# Fitting a nanobody to the molybdopterin synthase sulfur carrier subunit

This site on the molybdopterin synthase sulfur carrier subunit mixes exposed aromatic and aliphatic side chains with charges of both signs. A binder has to cover the nonpolar surface while leaving nearby polar groups either paired or in contact with water.

Target sequence: MPKVTVRYWAAAKAAAGVAEEPFDAATLAEALDAVRERHPGELTRVLRRCSFLIDGDPVGTRGHETVRLADGGTVEVLPPFAGG

Starting nanobody: EVQLVESGGGLVQPGGSLRLSCAASGFTFSRAFMSWVRQAPGKGLEWIGRILSPRYTIYNPSLESLVTISRDNSKNTLYLQMNSLRAEDTATYYCAREDRDGSEDGLDSLKYWGQGTTVTVSS

Predicted structure:
Amino acid sequence: MPKVTVRYWAAAKAAAGVAEEPFDAATLAEALDAVRERHPGELTRVLRRCSFLIDGDPVGTRGHETVRLADGGTVEVLPPFAGG
Amino acid sequence: EVQLVESGGGLVQPGGSLRLSCAASGFTFSRAFMSWVRQAPGKGLEWIGRILSPRYTIYNPSLESLVTISRDNSKNTLYLQMNSLRAEDTATYYCAREDRDGSEDGLDSLKYWGQGTTVTVSS
């Protein structure tokens, strides 16, 4: 099972209460399910507005279940960036 | 100590091009989200764009066709390529790093700034 680090930014970091956390997950969908289980409150709500980077690559419109994670990889959780 | 040093500014003719550099030190550059911001004389700050990885940048929509942001993580350097420069692009250009310790977004998330490099577009 890949071990990945989930890093939170801005509102996601505030909602998570930590800067980053480890998870065991093979796909982005599995990782995000685990995040929602650990954080059923505000972070789960914030995640609906977030985009994601996987080892620096944007997920875009790909289905999260099709996005595979590498052992030692990083998932960046990015709320919308307000321009002003 | 976090340090950001912009360079490459100067006088350029309208229609010209210029590439600015930002040398970074005192932090893990490859993990940082970086921005370019400019300030025209007598004006407020204008965000140009944000680069989150070598493959992912987000631009101010009004400037997207005129600029390209890139980074070289092996050299700890951030770049801004500007083309088709106009007099209104005259400004001081800053590189800035997003704050990992806080929860602010937008310009308020930019805690660490360089000293700026001045670009003057004039005949």

Residues are numbered sequentially along each chain, without an antibody numbering scheme. Every structure and binding change in this ranked series of variants is computed rather than measured.

## Design 1: I58Q

We make I58Q in the binder's CDR2, and the predicted outcome is essentially no change. Isoleucine has no consistent target contact, and glutamine only grazes target S51 and F81. Elsewhere, CDR3 gains contacts with target K13 and A14, while binder R31 and R55 lose polar interactions. The starting design is kept.

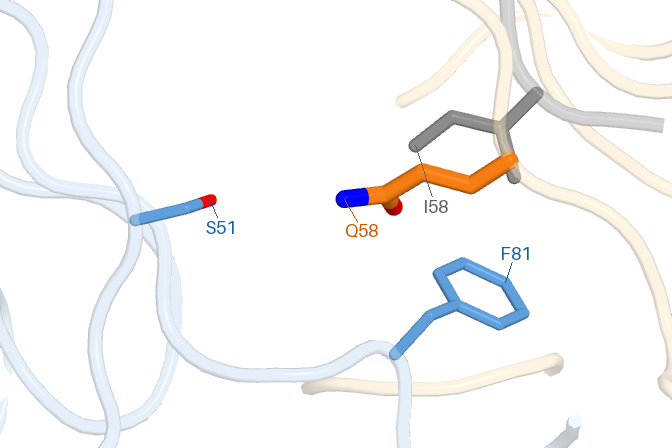
I58Q beside target S51 and F81, with the old side chain gray, the new one orange and target residues blue. Dashes in these pictures mark polar contacts in a single prediction; only those that persist from model to model count as bonds in the text.

## Design 2: S53E

With S53E, predicted binding suffers. This CDR2 serine sits against target G56 and hydrogen-bonds to its backbone. The glutamate variant cannot be placed reliably; a longer, negative side chain may be unwelcome near target D55 and D57. Serine stays.

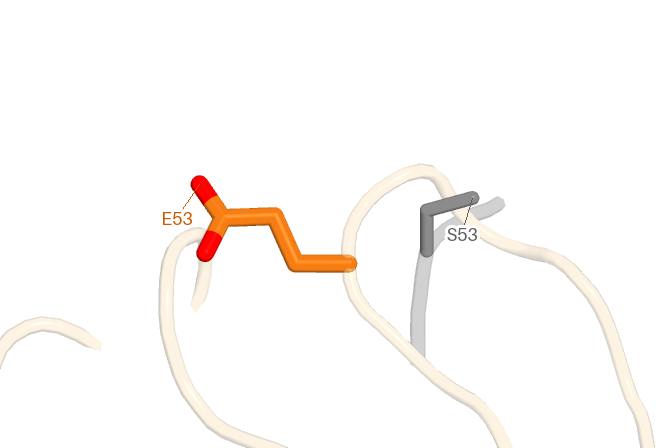
S53E, with the earlier binder superimposed on the new pose.

## Design 3: R100Y

If we make R100Y in CDR3, modelled binding goes down. Despite the nearby positive charges of target R7 and K13, arginine lies against target W9 and hydrogen-bonds to the backbone of Y8 and A19. Tyrosine probably cannot reproduce those bonds, although its pose is uncertain. We keep arginine.

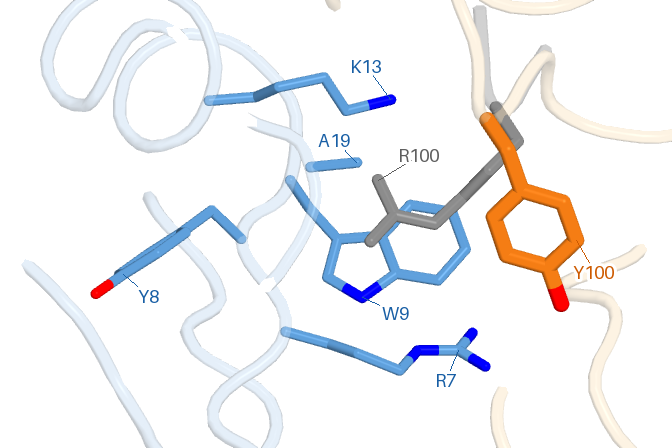
R100Y among target R7, Y8, W9, K13 and A19.

## Design 4: G102D

Introducing G102D gives roughly steady predicted binding. The CDR3 glycine brushes target K13, whereas aspartate rests against target A14. The new contact brings no evident advantage, and the substitution is not carried forward.

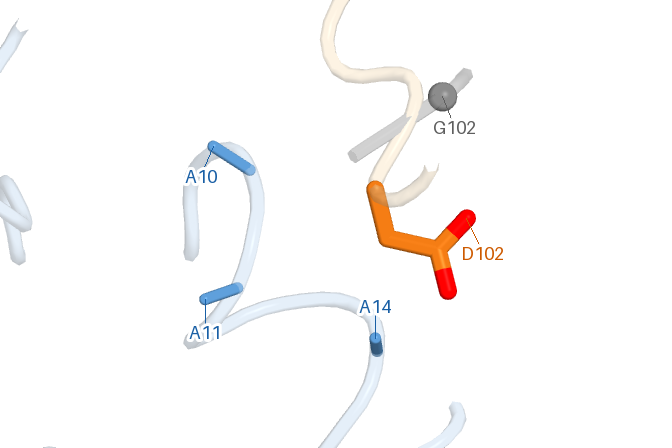
G102D near target A10, A11 and A14, with the earlier binder overlaid on the new pose.

## Design 5: F33Y

The binder with F33Y is predicted to be weaker than the best design so far. In CDR1, phenylalanine nestles against target W9, E76 and L78. Tyrosine yields no dependable model, perhaps because its hydroxyl lacks room or a partner there. Phenylalanine remains.

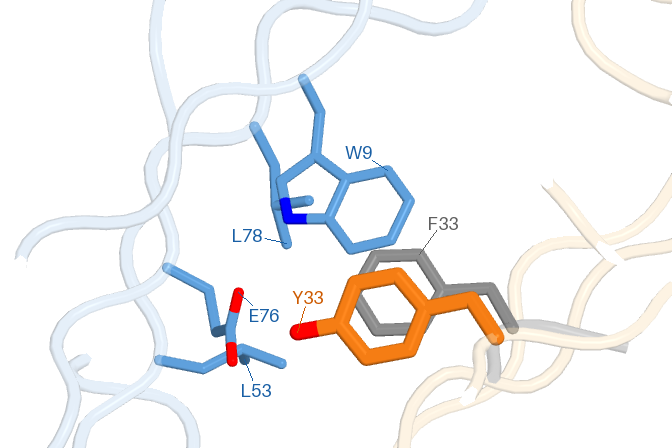
F33Y with target W9, L53, E76 and L78.

## Design 6: G106P

Checked computationally, G106P looks like an upgrade. The CDR3 glycine makes a main-chain hydrogen bond with target A82, which proline exchanges for packing against target F81, A82 and G83. Binder W47 also reaches target G83, and binder R100 gains a backbone hydrogen bond with target A10, while binder D101 trades its hydrogen bond to target K13 for packing. Added nonpolar contact plausibly explains the gain. This becomes the best design so far.

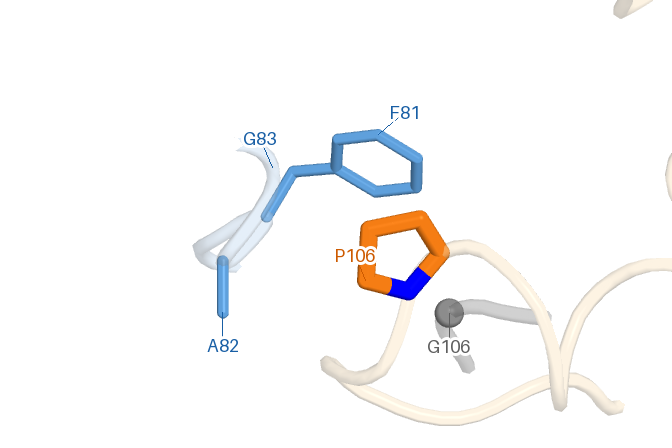
G106P alongside target F81, A82 and G83.

## Design 7: R100D

We make R100D on the G106P background, and the predicted outcome is a steep decline. Arginine contacts target W9 and K13 and bonds to the target backbone at Y8, A10 and A19. The aspartate variant has no trustworthy pose. An acid might seem to suit target R7 and K13, but arginine's reach and hydrogen-bond donors appear to matter more. Arginine stays.

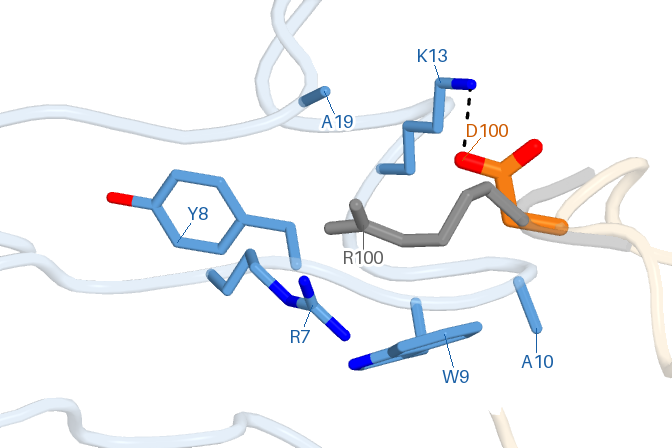
R100D among target R7, Y8, W9, A10, K13 and A19.

## Design 8: I58Q

With I58Q added to G106P, predicted binding improves. Isoleucine has no persistent target contact, and glutamine merely skims target F81, so the contacts do not explain the gain. The same substitution is neutral in the starting design, which suggests that its effect depends on the surrounding sequence. The best design so far now carries I58Q and G106P.

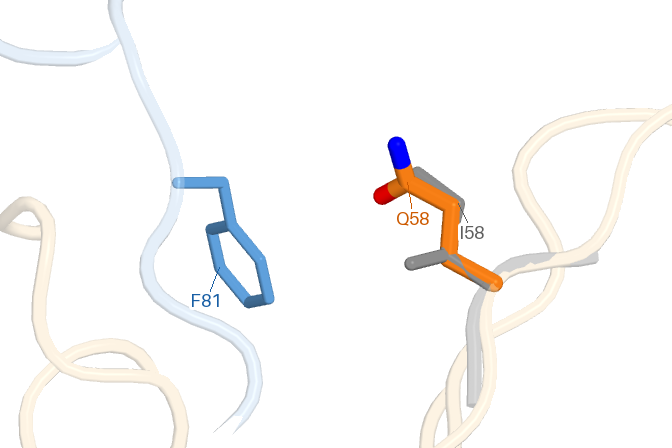
I58Q next to target F81.

## Design 9: P106I

If we make P106I, computed binding stays about level. Isoleucine keeps proline's contact with target F81 but not those with A82 and G83, and binder W47 and E104 also lose packing. Since isoleucine does about as well, nonpolar contact with target F81 may matter more than proline's ring. Proline is retained.

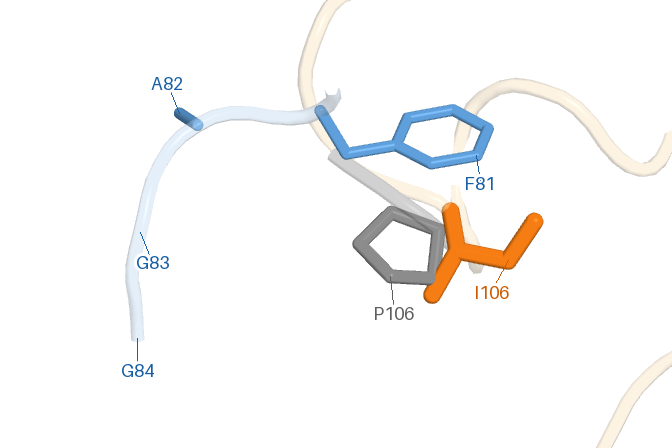
P106I beside target F81, A82, G83 and G84.

## Design 10: Y56F

Introducing Y56F in CDR2 gives looser predicted binding. Both rings lie against target L53 and P58, so the contacts leave the value of the hydroxyl unexplained. We keep tyrosine.

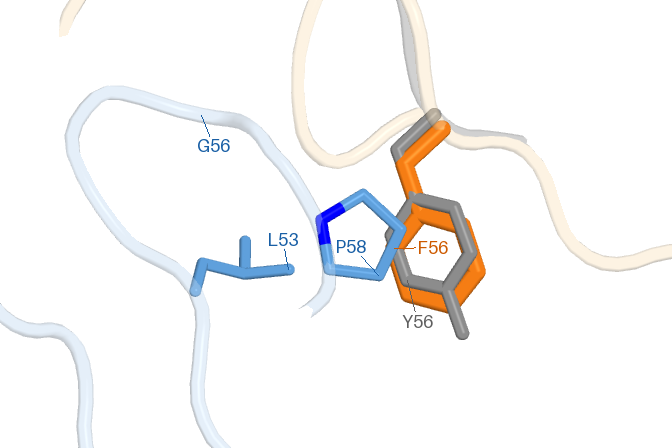
Y56F with target L53, G56 and P58.

## Design 11: F33I

The binder with F33I is expected to be weaker than the best design so far. Phenylalanine spans target W9 and L78, whereas isoleucine reaches only W9. The smaller, branched side chain seems unable to cover the same surface, and it is set aside.

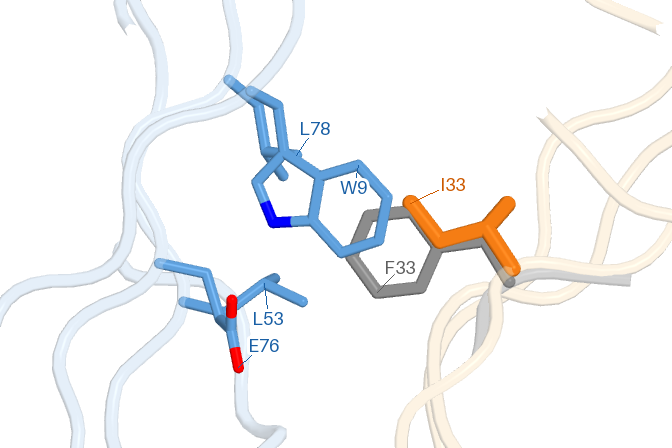
F33I facing target W9, L53, E76 and L78.

## Design 12: R100D

Modelled with I58Q and G106P both present, R100D looks like a major downgrade. Here aspartate touches target W9 and forms a salt bridge with target K13, but arginine's hydrogen bonds to the target backbone are gone. Binder E104 also loses its packing against target P80. Matching the charge apparently cannot repay these losses, so arginine remains.

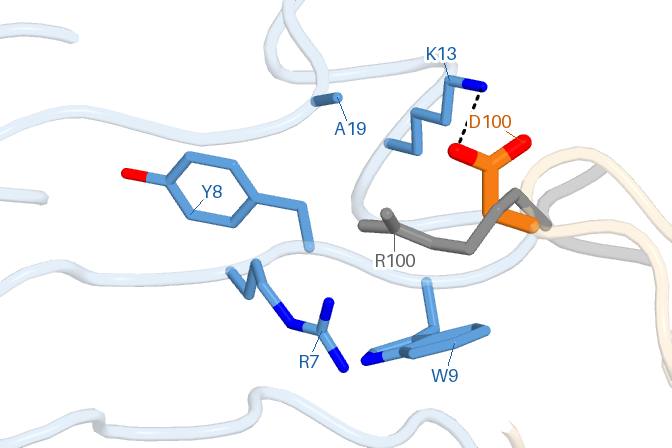
R100D with target R7, Y8, W9, K13 and A19.

## Design 13: E104L

We make E104L in CDR3, and the predicted outcome is a decline. Glutamate forms a salt bridge with target R49, leans on target P80 and shares a backbone hydrogen bond with target A82. Leucine preserves only the backbone bond, suggesting that the acidic side chain itself contributes. Glutamate is kept.

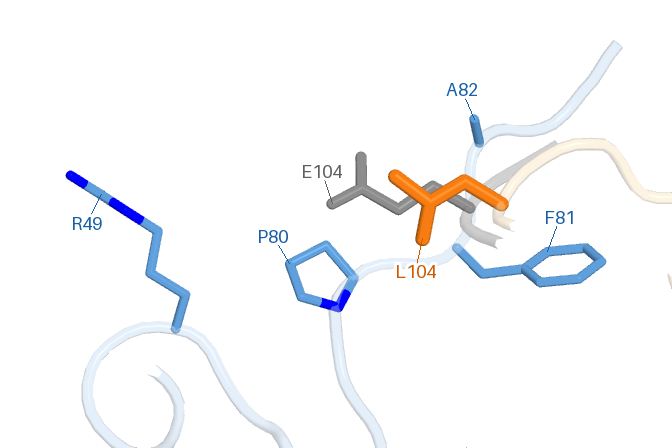
E104L near target R49, P80, F81 and A82.

## Design 14: F33L

With F33L, predicted binding suffers badly. Phenylalanine bridges target W9 and L78, while the leucine variant cannot be positioned with confidence. Taken with tyrosine and isoleucine, this points to a preference for a flat aromatic ring without a hydroxyl. Phenylalanine stays.

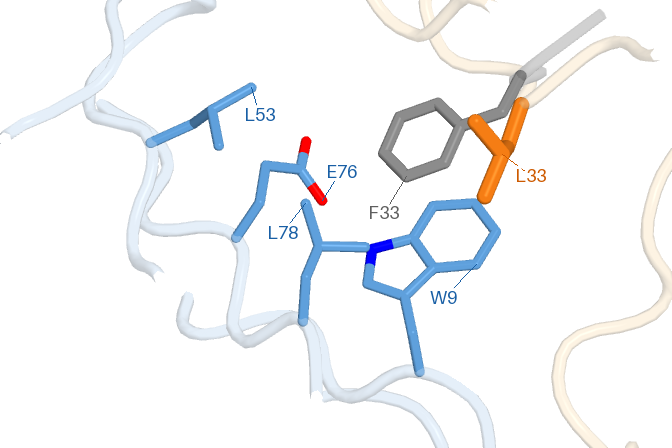
F33L among target W9, L53, E76 and L78.

## Design 15: P106D

If we make P106D, modelled binding drops sharply. Proline fits against target F81, A82 and G83, but aspartate leaves the complex uncertain. Because isoleucine is tolerated here, the likely cost is placing a charge against a nonpolar surface. We retain proline.

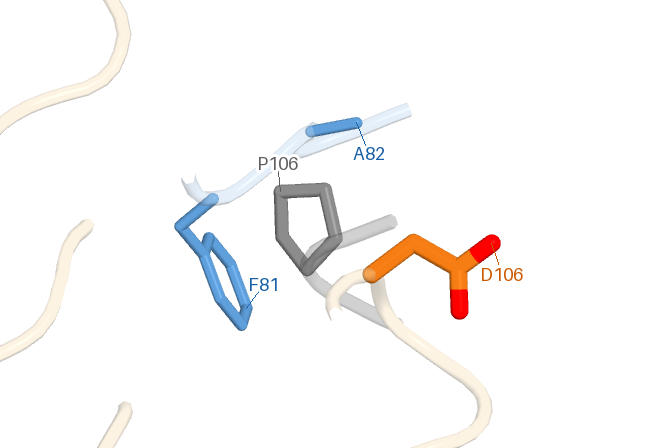
P106D by target F81 and A82, with the earlier binder superimposed on the new pose.

## Design 16: K111D

Introducing K111D in CDR3 gives much tighter predicted binding. Neither lysine nor aspartate makes lasting contact with the target, although binder F33 regains its packing against target E76. Direct contacts at the substituted position cannot explain the gain; a change in loop conformation or overall charge is one possibility. K111D joins I58Q and G106P in the best design so far.

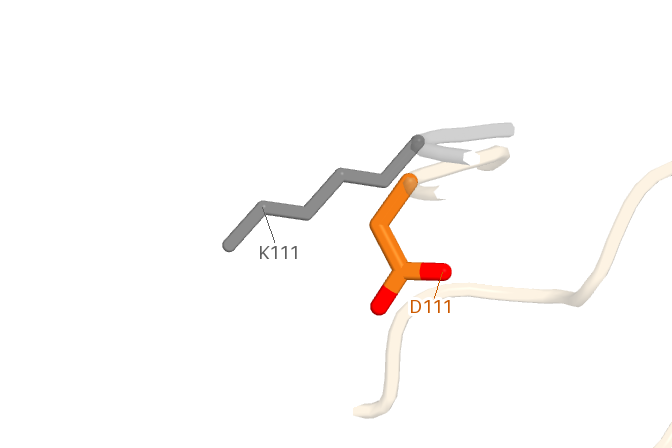
A close view of K111D in the binder.

## Design 17: E98Y

Checked computationally, E98Y looks like a large downgrade. The CDR3 glutamate lightly touches target W9 and F81, and tyrosine finds no stable target contact. Binder F33 loses its packing with target E76, as does binder R100 with target K13. The bulky ring may disturb neighbouring binder residues, and glutamate is kept.

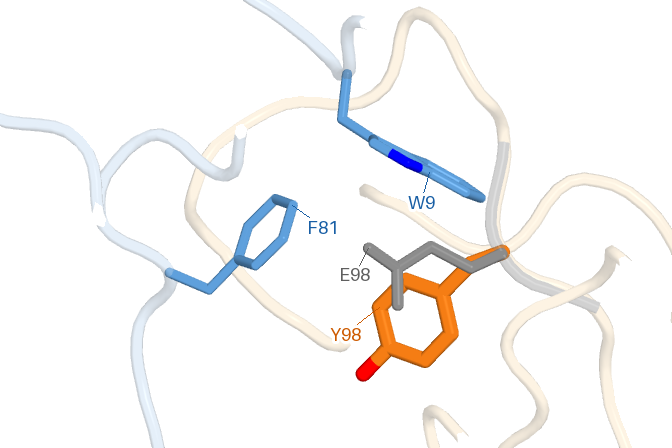
E98Y near target W9 and F81.

## Design 18: L52V

The predicted outcome of L52V in CDR2 is a severe decline. Leucine contacts both target L53 and L78, whereas the shorter valine reaches only L53. Binder F33 also loses target E76. New packing of binder R55 against target D57, and of binder E98 against target F81, does not compensate, which suggests that leucine's length matters. Leucine stays.

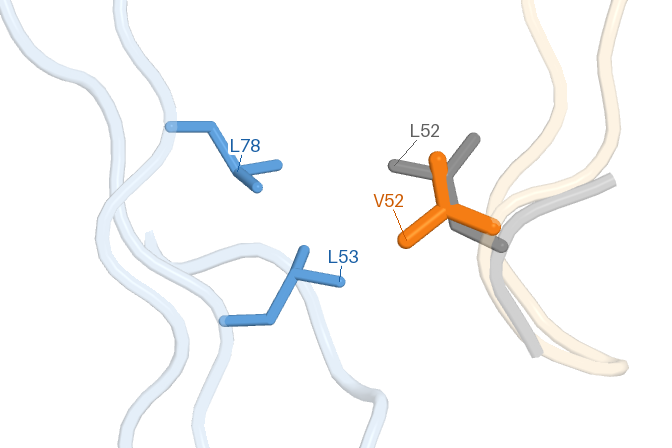
L52V beside target L53 and L78.

## The design with I58Q, G106P and K111D

The best design overall is design 16, which combines I58Q, G106P and K111D. It is predicted to bind far better than the starting nanobody, and its interface is modelled with confidence.

Final sequence: EVQLVESGGGLVQPGGSLRLSCAASGFTFSRAFMSWVRQAPGKGLEWIGRILSPRYTQYNPSLESLVTISRDNSKNTLYLQMNSLRAEDTATYYCAREDRDGSEDPLDSLDYWGQGTTVTVSS

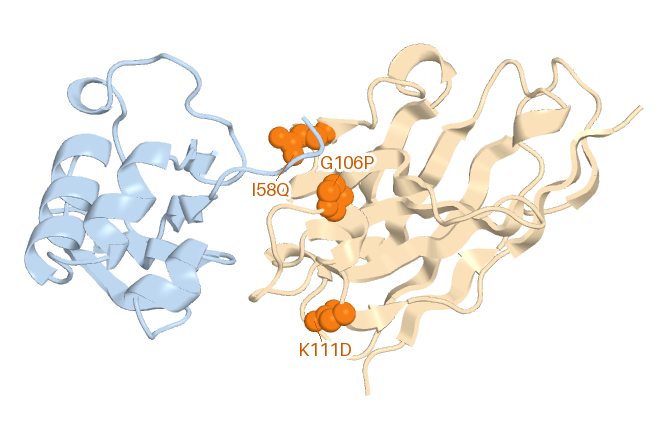
The whole final complex, with the target pale blue, the binder pale orange and side chains that differ from the start as orange spheres.

## What this target wants from a binder

The predictions favor closely fitted nonpolar side chains over target W9, L53 and L78. Binder position 33 does best with phenylalanine, position 52 with leucine rather than valine, and position 56 with tyrosine rather than phenylalanine. Against target F81, binder position 106 favors proline or isoleucine.

Around this core, the predictions favor arginine at binder position 100, which reaches the target backbone, glutamate at 104, which pairs with target R49, and a small serine at 53, which bonds to target G56. Binder R31, W47, R50, R55 and D101 also line the interface, but their preferences are untested. With little or no direct contact, binder D111 is favored, as is Q58 once P106 is present.

The substitutions to avoid, according to the predictions, are an aliphatic side chain or added hydroxyl at binder position 33, a shorter side chain at 52, an acid at 53, 100 or 106, tyrosine at 98 or 100, and leucine in place of the acid at 104.